The target is a nucleotidyltransferase substrate binding protein from Eubacteriales.

Target sequence: MLQKIEHYISALAQLEQAVAIYQKSQQDALYRDGLIQRFEFTVELAWKSIKEYLEDQGSTTPIATPRAVLKEAFAAGVIQDAEEWNKIITARNITSHVYDEKTAEDVAAQICNDFLPLLKALGKFYCD

Starting binder sequence: QDTELEFIIDYAELFVTIMEDFFNDDDDDYDWDTGNFPGPGEFLFKNLIFYIIMLIYYIKRNS

Computed backbone of the complex, before any changes:
């Protein structure tokens, strides 16, 4: 298994656990912030692992940005929901700056309800 | 309480893993300053600060 794919799967496992703990904790701030940090790592590794995968499959196109990698991934059938993945990138960019409690709560809800299934689908793609 | 500490420690292990990926990243063409994501140094620094903040928060809640 390619190195960044292994690291993605590890980050995804921690994200899944963080979602479960956060929801059980009734949205506790410690678990919320840790959830968001795990999401950031998982998204970073998503585009890096996809790039590694596409290069391993023979792609010769120099793909230098997260959005460019995801566009190529959609064209290659690695991911299915290009618009929803764009929302993942937007949320990741929001969390890379200082944000208030309301923004943190909104992003945590999106991670749990909207983004985790897509991130899991990528993990499943690697294991099929 | 033990769950909180484990959650923080697991983050540290993940952080070390992602740092290694940034060190071994050969994306010379990527412009981190104008891309969709912050540059590797800024990303790593922010996450180190958050880790320290989470530790401080844990200590305050359990002291």
């Amino acid at each position: 298994m390619l190195q960044k794919i292994e690291h993605y799967i590890s980050a995804l496992a921690q994200l899944e656990q963080a979602v479960a703990i956060y929801q059980k904790s009734q949205q506790d701030a410690l678990y919320r912030d840790g959830l968001i940090q795990r999401f950031e790592f998982t998204v970073e590794l998503a585009w890096k692992s996809i790039k590694e995968y596409l290069e391993d499959q023979g792609s010769t196109t120099p793909i230098a940005t997260p959005r460019a990698v995801l566009k190529e991934a959609f064209a290659a059938g690695v991911i299915q929901d290009a618009e929803e993945w764009n929302k993942i990138i937007t949320a990741r960019n929001i969390t890379s700056h200082v944000y208030d409690e309301k923004t943190a709560e909104d992003v945590a809800a999106q991670i749990c309800n909207d983004f985790l299934p897509l991130l899991k689908a990528l993990g499943k793609f690697y294991c099929d | 309480q033990d769950t909180e500490l484990e959650f923080i420690i697991d983050y540290a292990e993940l952080f070390v893993t992602i740092m290694e990926d940034f060190f071994n990243d050969d994306d010379d063409d990527y412009d981190w300053d104008t891309g969709n994501f912050p540059g590797p140094g800024e990303f790593l620094f922010k996450n180190l600060i958050f880790y320290i903040i989470m530790l401080i928060y844990y200590i305050k809640r359990n002291s």

All structures and binding outcomes here are computed predictions, not measurements.

Assume N36H+F43Y+R61A were introduced into the starting binder, the first baseline. Is binding predicted to drop?

Prediction: Yes, sharply. In the baseline, loop residue N36 has no steady contact, while in helix 3, F43 lies against target E40, F41 and R92, and R61 forms a salt bridge with target D28. Alanine cannot keep that bridge, but the mutant cannot be placed reliably on the target, and no single replacement can be blamed.

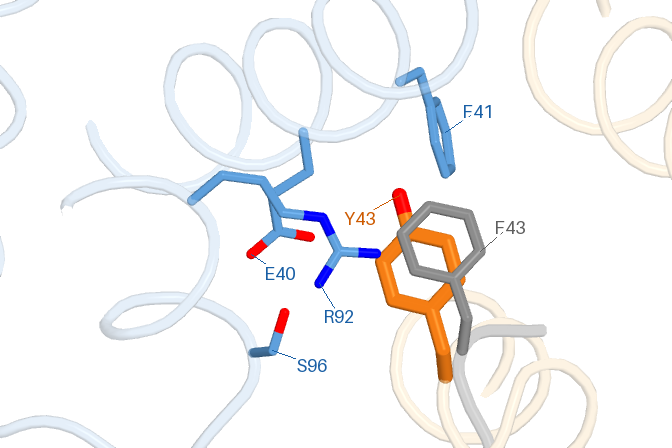
F43Y near target E40, F41, R92 and S96, with the old side chain gray, the new one orange and target residues blue. In every panel, a dashed line is a polar contact in that particular model; the text counts only contacts that most of the models share.

Does F43L give better predicted affinity than the baseline has?

Prediction: No, about equal. Leucine loses the ring's contacts with target E40, F41 and R92, which suggests that they contribute little. The baseline keeps F43.

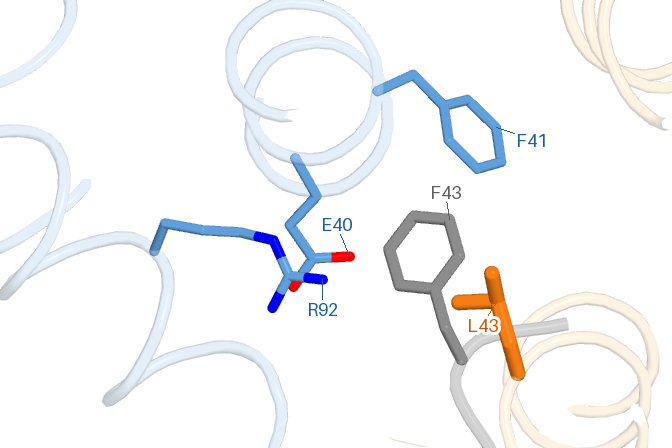
F43L near target E40, F41 and R92.

Up, down or flat: how does Y30D affect modelled binding?

Prediction: Flat. The helix 2 tyrosine rests on target A64 and T65, whereas aspartate makes no steady contact. Binder N36 newly touches target N93. The tyrosine appears dispensable, but the replacement is not kept.

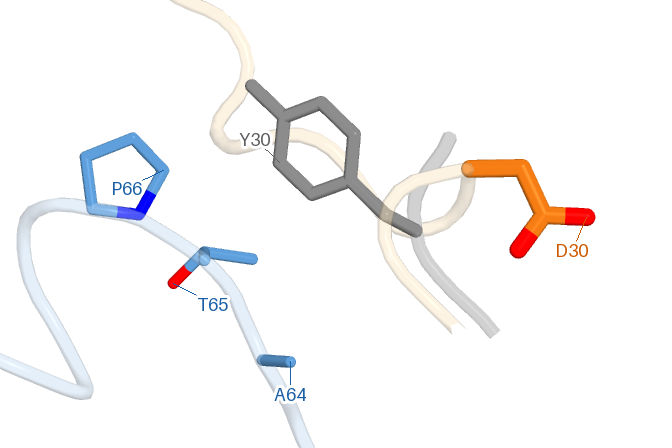
Y30D near target A64, T65 and P66.

Should one worry that F15M+K46P might wreck binding?

Prediction: Yes, binding is expected to worsen. F15, in helix 1, packs against target F41. K46, in helix 3, pairs with target E40, hydrogen-bonds to the backbone of T95 and touches S96. Proline removes the charge and tends to disrupt helices, a plausible cause, although F15M may contribute. The mutant has no dependable modelled pose and is set aside.

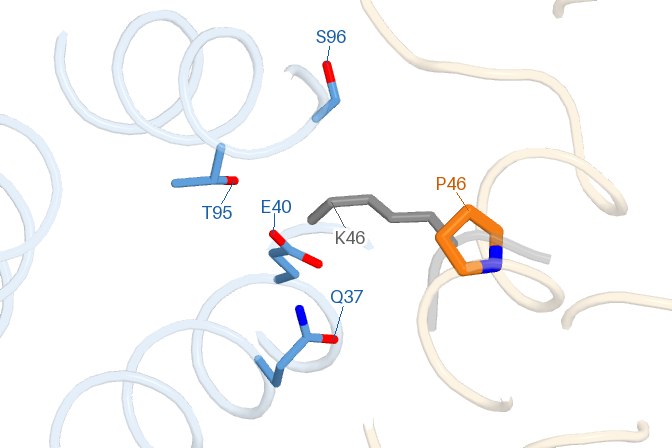
K46P near target Q37, E40, T95 and S96.

For F43E, in which direction does predicted binding change?

Prediction: In neither. Glutamate trades the ring's packing for a salt bridge with target R92, and a few contacts shift elsewhere. As with leucine, losing the ring seems to cost little. The baseline is unchanged.

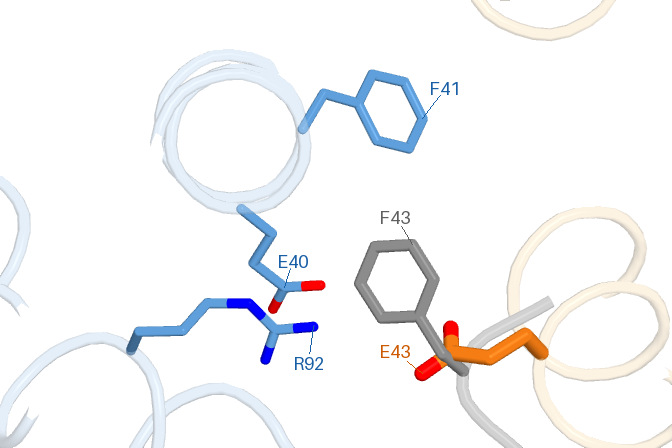
F43E near target E40, F41 and R92.

Does F7L+Y11F damage the interface?

Prediction: Yes, binding likely suffers badly. In helix 1, F7 nestles among target A18, Y31, G34 and R38, while Y11 hydrogen-bonds to target Q37 and leans on F41. Leucine shrinks the first side chain, and phenylalanine removes the second's hydroxyl. Either loss could matter, and no reliable pose emerges to show which. Both are discarded.

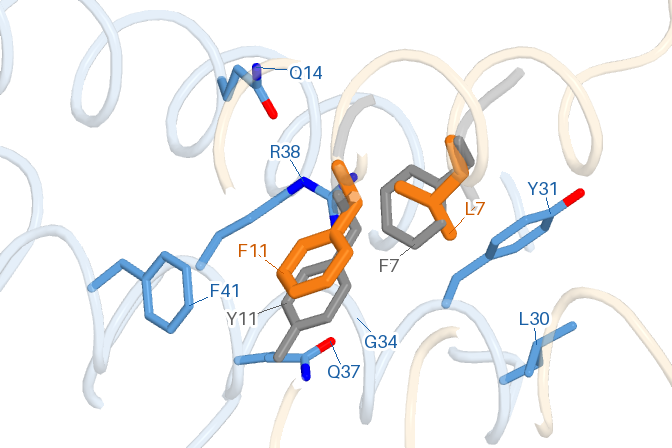
F7L+Y11F near target Y31, G34, Q37, R38 and F41.

Assume L55I were introduced. Is binding predicted to drop?

Prediction: No, it is predicted to rise. Neither side chain at this helix 3 position steadily touches the target, and binder Y30 loses its packing on target A64. The contacts do not explain the gain, though altered packing within the binder might. This mutant becomes the baseline.

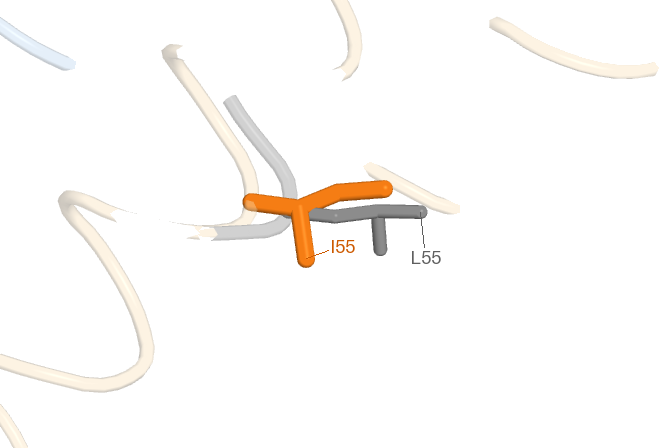
L55I, with no target residue close enough to be drawn.

Does I18R give better predicted affinity than the baseline has?

Prediction: No, poorer. I18, in helix 1, covers the hydrophobic target residues F41 and L45. Arginine keeps F41 and reaches H7 but leaves L45, while binder T17 and D21 lose packing on target H7 and K4, respectively. A charged group probably suits this greasy patch poorly. I18 stays.

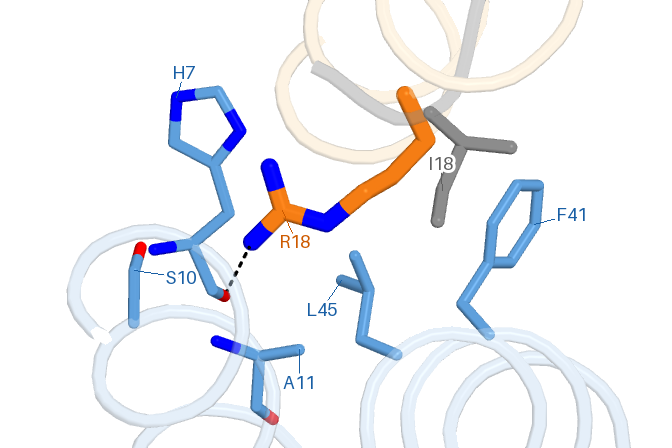
I18R near target H7, A11, F41 and L45.

Up, down or flat: how does W32F affect modelled binding?

Prediction: Flat. Although this helix 2 tryptophan touches target E44 and W47 in the starting design, it has no steady contact in the current baseline, and neither does phenylalanine. A smaller ring seems to be tolerated, but is not adopted.

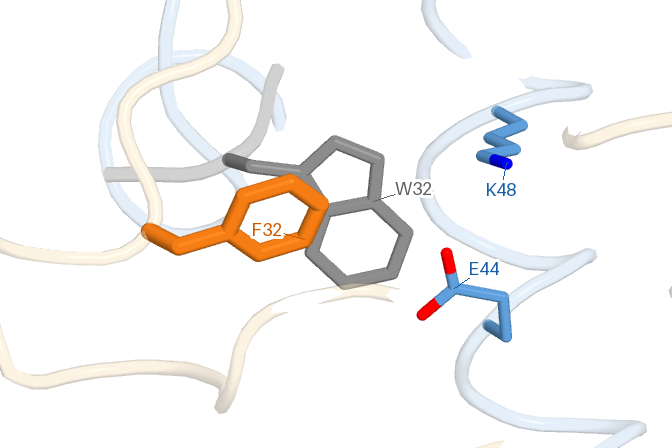
W32F near target E44 and K48.

Is there reason to fear that F37Q might wreck binding?

Prediction: No, it seems to leave binding alone. This loop phenylalanine lies against target E44, W47, P66, I89 and R92. Glutamine touches only N93, while binder Y11 gains target R38. The contacts do not explain why so much packing can go at no evident cost. The baseline retains F37.

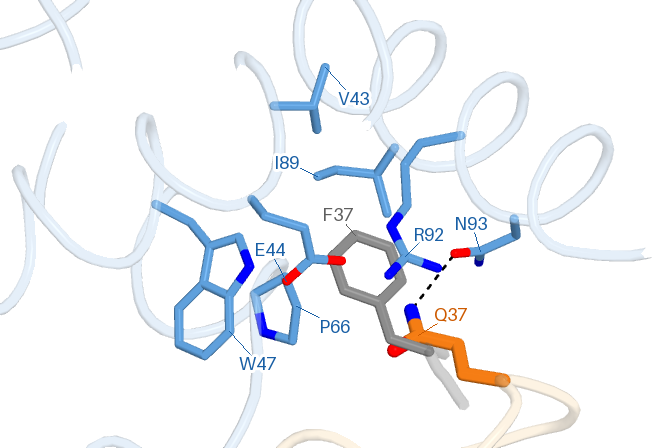
F37Q near target E44, W47, P66, I89, R92 and N93.

For I18Q, in which direction does predicted binding change?

Prediction: Downward. Glutamine keeps target F41 but loses L45, and binder F22 slips off target E44. Neutral glutamine and charged arginine both fare worse and both give up L45, suggesting that this position needs hydrophobic coverage. Isoleucine remains.

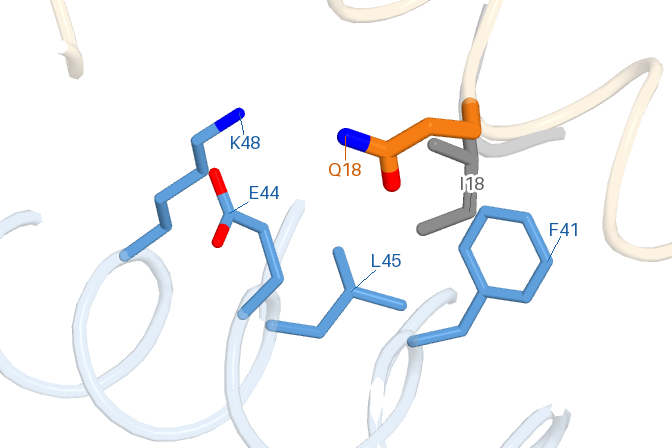
I18Q near target F41, E44, L45 and K48.

Does Y30H+E42Y damage the interface?

Prediction: No, it likely benefits binding. In helix 2, H30 settles against target A64, which tyrosine only grazes. In helix 3, E42 brushes target H97, and Y42 brushes S96, H97 and V98. Binder F37 and F43 also gain target S96, and P38 gains H97, although F43 leaves R92 and D21 stops packing on H7. A closer fit around target S96 and H97 may explain the gain, but neither replacement can be credited alone. Both enter the baseline.

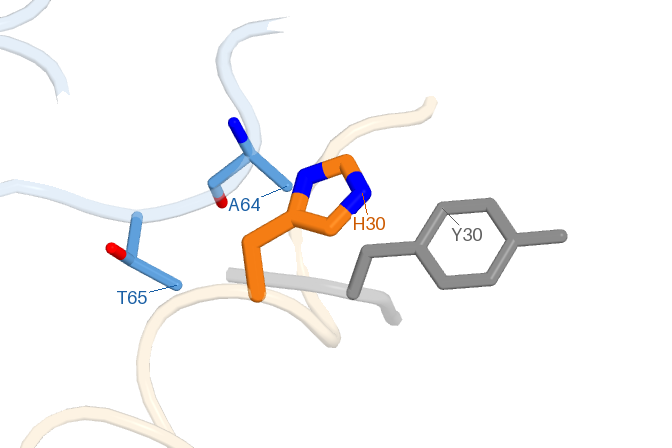
Y30H near target A64 and T65, with the old binder laid onto the new pose.

Assume Y11N+G35P+S63Q were introduced. Is binding predicted to drop?

Prediction: No, it is predicted to rise. Binder loop positions 35 and 63 have no steady contact before or after. N11 gives up tyrosine's packing on target F41, keeps a hydrogen bond to Q37, and adds bonds to R38 and the backbone of G34. Binder F7 shifts from target L30 to I21, and I8 picks up L30. The compact amide may suit this polar spot, though proline could also help by stiffening its loop. All three carry forward.

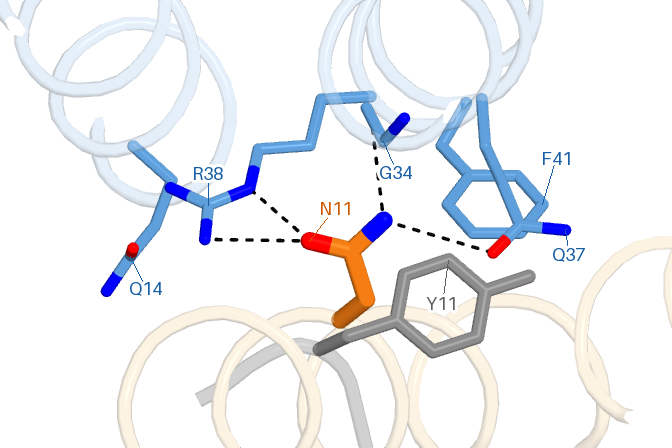
Y11N near target G34, Q37, R38 and F41.

Does E4Y+W32L give better predicted affinity than the baseline has?

Prediction: No, far poorer. In helix 1, Y4 keeps glutamate's packing on target L30 and Y31 and adds a hydrogen bond to D28. W32, which in this baseline again touches target E44 and W47, becomes a leucine with no steady contact. Binder I8, F50 and Y57 lose target L30, V98 and A29, respectively. The bulkier Y4 might disturb the fit, or position 32 might need a ring. Neither replacement is kept.

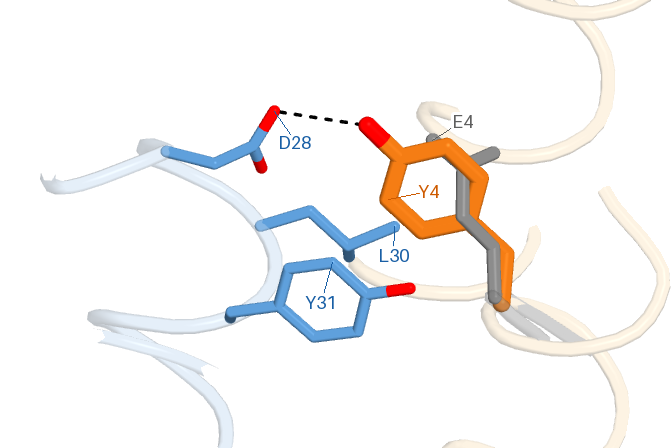
E4Y near target D28, L30 and Y31.

Up, down or flat: how does D25L affect modelled binding?

Prediction: Down. This loop aspartate forms salt bridges with target K4 and K48, whereas leucine merely rests against K48. The lysines probably favor a negative partner, so D25 stays.

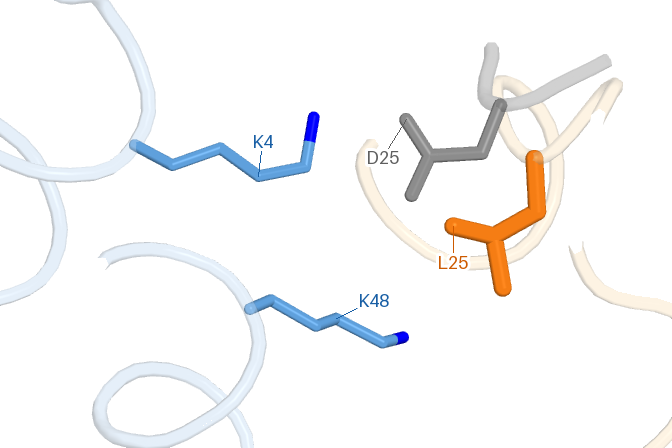
D25L near target K4 and K48.

Should one worry that T34D might wreck binding?

Prediction: No, it should enhance it. The loop threonine has no steady contact, but aspartate forms a salt bridge with target R67 and a hydrogen bond with N93. Nearby, binder N36 engages target N93 and H97, and P38 packs on H97, although W32 leaves target W47 and F43 leaves R92. The new charge pair plausibly anchors the loop. This mutant becomes the baseline.

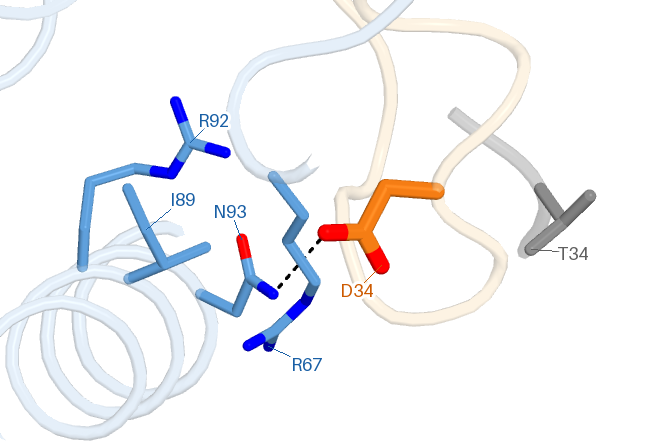
T34D near target R67, R92 and N93.

For T17Q+F45K+N47E, in which direction does predicted binding change?

Prediction: Steeply downward. Binder position 17, in helix 1, touches target H7 either way. In helix 3, position 45 has no steady contact, while N47 hydrogen-bonds to target Q37 and E40. E47 keeps Q37 but sets a negative charge beside E40. Repulsion is a likely contributor, though F45K could also weaken the binder's own packing. The baseline stands.

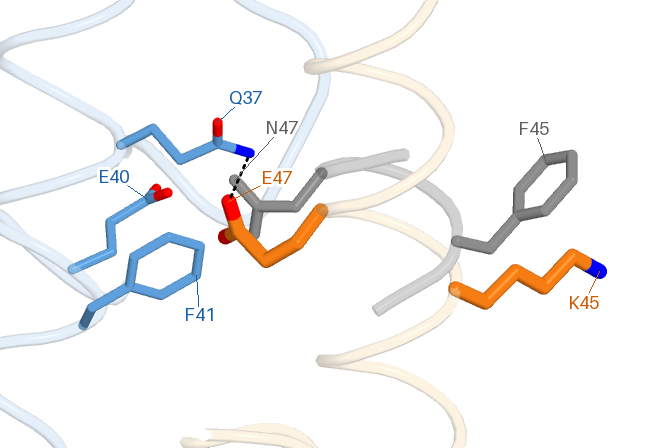
N47E and F45K, with target Q37, E40 and F41.

Does D10E+K46N+Y57V damage the interface?

Prediction: Yes, binding likely suffers greatly. In helix 1, E10 exchanges aspartate's contact with target Q14 for a salt bridge with R38. In helix 3, N46 keeps target S96 but loses lysine's bridge to E40, its bond to the T95 backbone and its packing on H97. V57 keeps target L30 but loses A29. The earlier mutant lacking K46 also fares worse, pointing to the lysine without isolating it. None of these replacements is adopted.

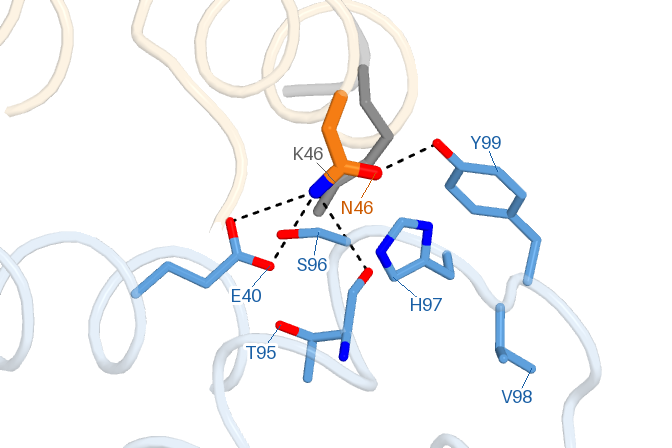
K46N near target E40, T95, S96 and H97.

Assume I8V+F15H+D34G were introduced. Is binding predicted to drop?

Prediction: Yes, sharply. In helix 1, V8 only skims target L30, on which isoleucine packs, and H15 keeps phenylalanine's contact with target F41 using a more polar ring. Binder G34 loses aspartate's links to target R67 and N93, although binder D33 takes over R67. Given the benefit of T34D alone, losing that aspartate probably contributes, but the other replacements may share the cost. The baseline is retained.

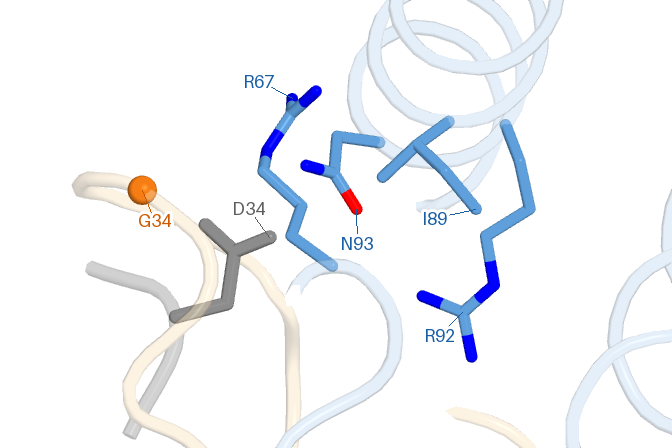
D34G near target R67, R92 and N93.

The best design carries Y11N+Y30H+T34D+G35P+E42Y+L55I+S63Q. It has a confidently modelled interface and is predicted to bind far better than the starting binder.

Final binder sequence: QDTELEFIIDNAELFVTIMEDFFNDDDDDHDWDDPNFPGPGYFLFKNLIFYIIMIIYYIKRNQ

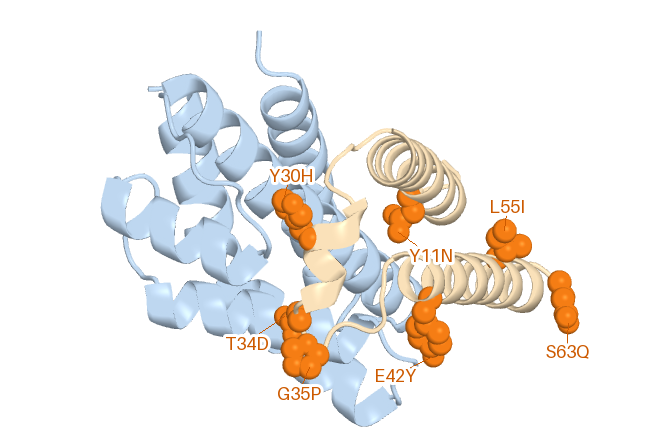
The final complex, with the target pale blue, the binder pale orange and side chains that differ from the start as orange spheres.

Against this target, the predictions favor a hydrophobic center bordered by matched charges. The clearest evidence comes from single replacements: binder position 18 favors a hydrophobic side chain over target F41 and L45, position 25 an acid facing target K4 and K48, and position 34 an acid reaching target R67 and N93. Isoleucine is preferred to leucine at binder position 55, for reasons the interface does not reveal.

Combined replacements suggest, less firmly, keeping aromatic F7 against target Y31 and G34, hydrophobic I8 on target L30, and F15 on target F41. They also favor a small hydrogen-bonding amide at position 11 for target Q37 and R38, positive K46 and neutral N47 beside target E40, and R61 opposite target D28. H30 and Y42 are supported only as a pair. Binder positions 30, 32, 37 and 43 each tolerate at least one smaller side chain, so visible packing need not mean a predicted contribution to binding.

The predictions advise against polar side chains at binder position 18, removing the acids at 25 and 34 and, more tentatively, losing the lysine at 46 or placing a negative charge at 47 beside target E40.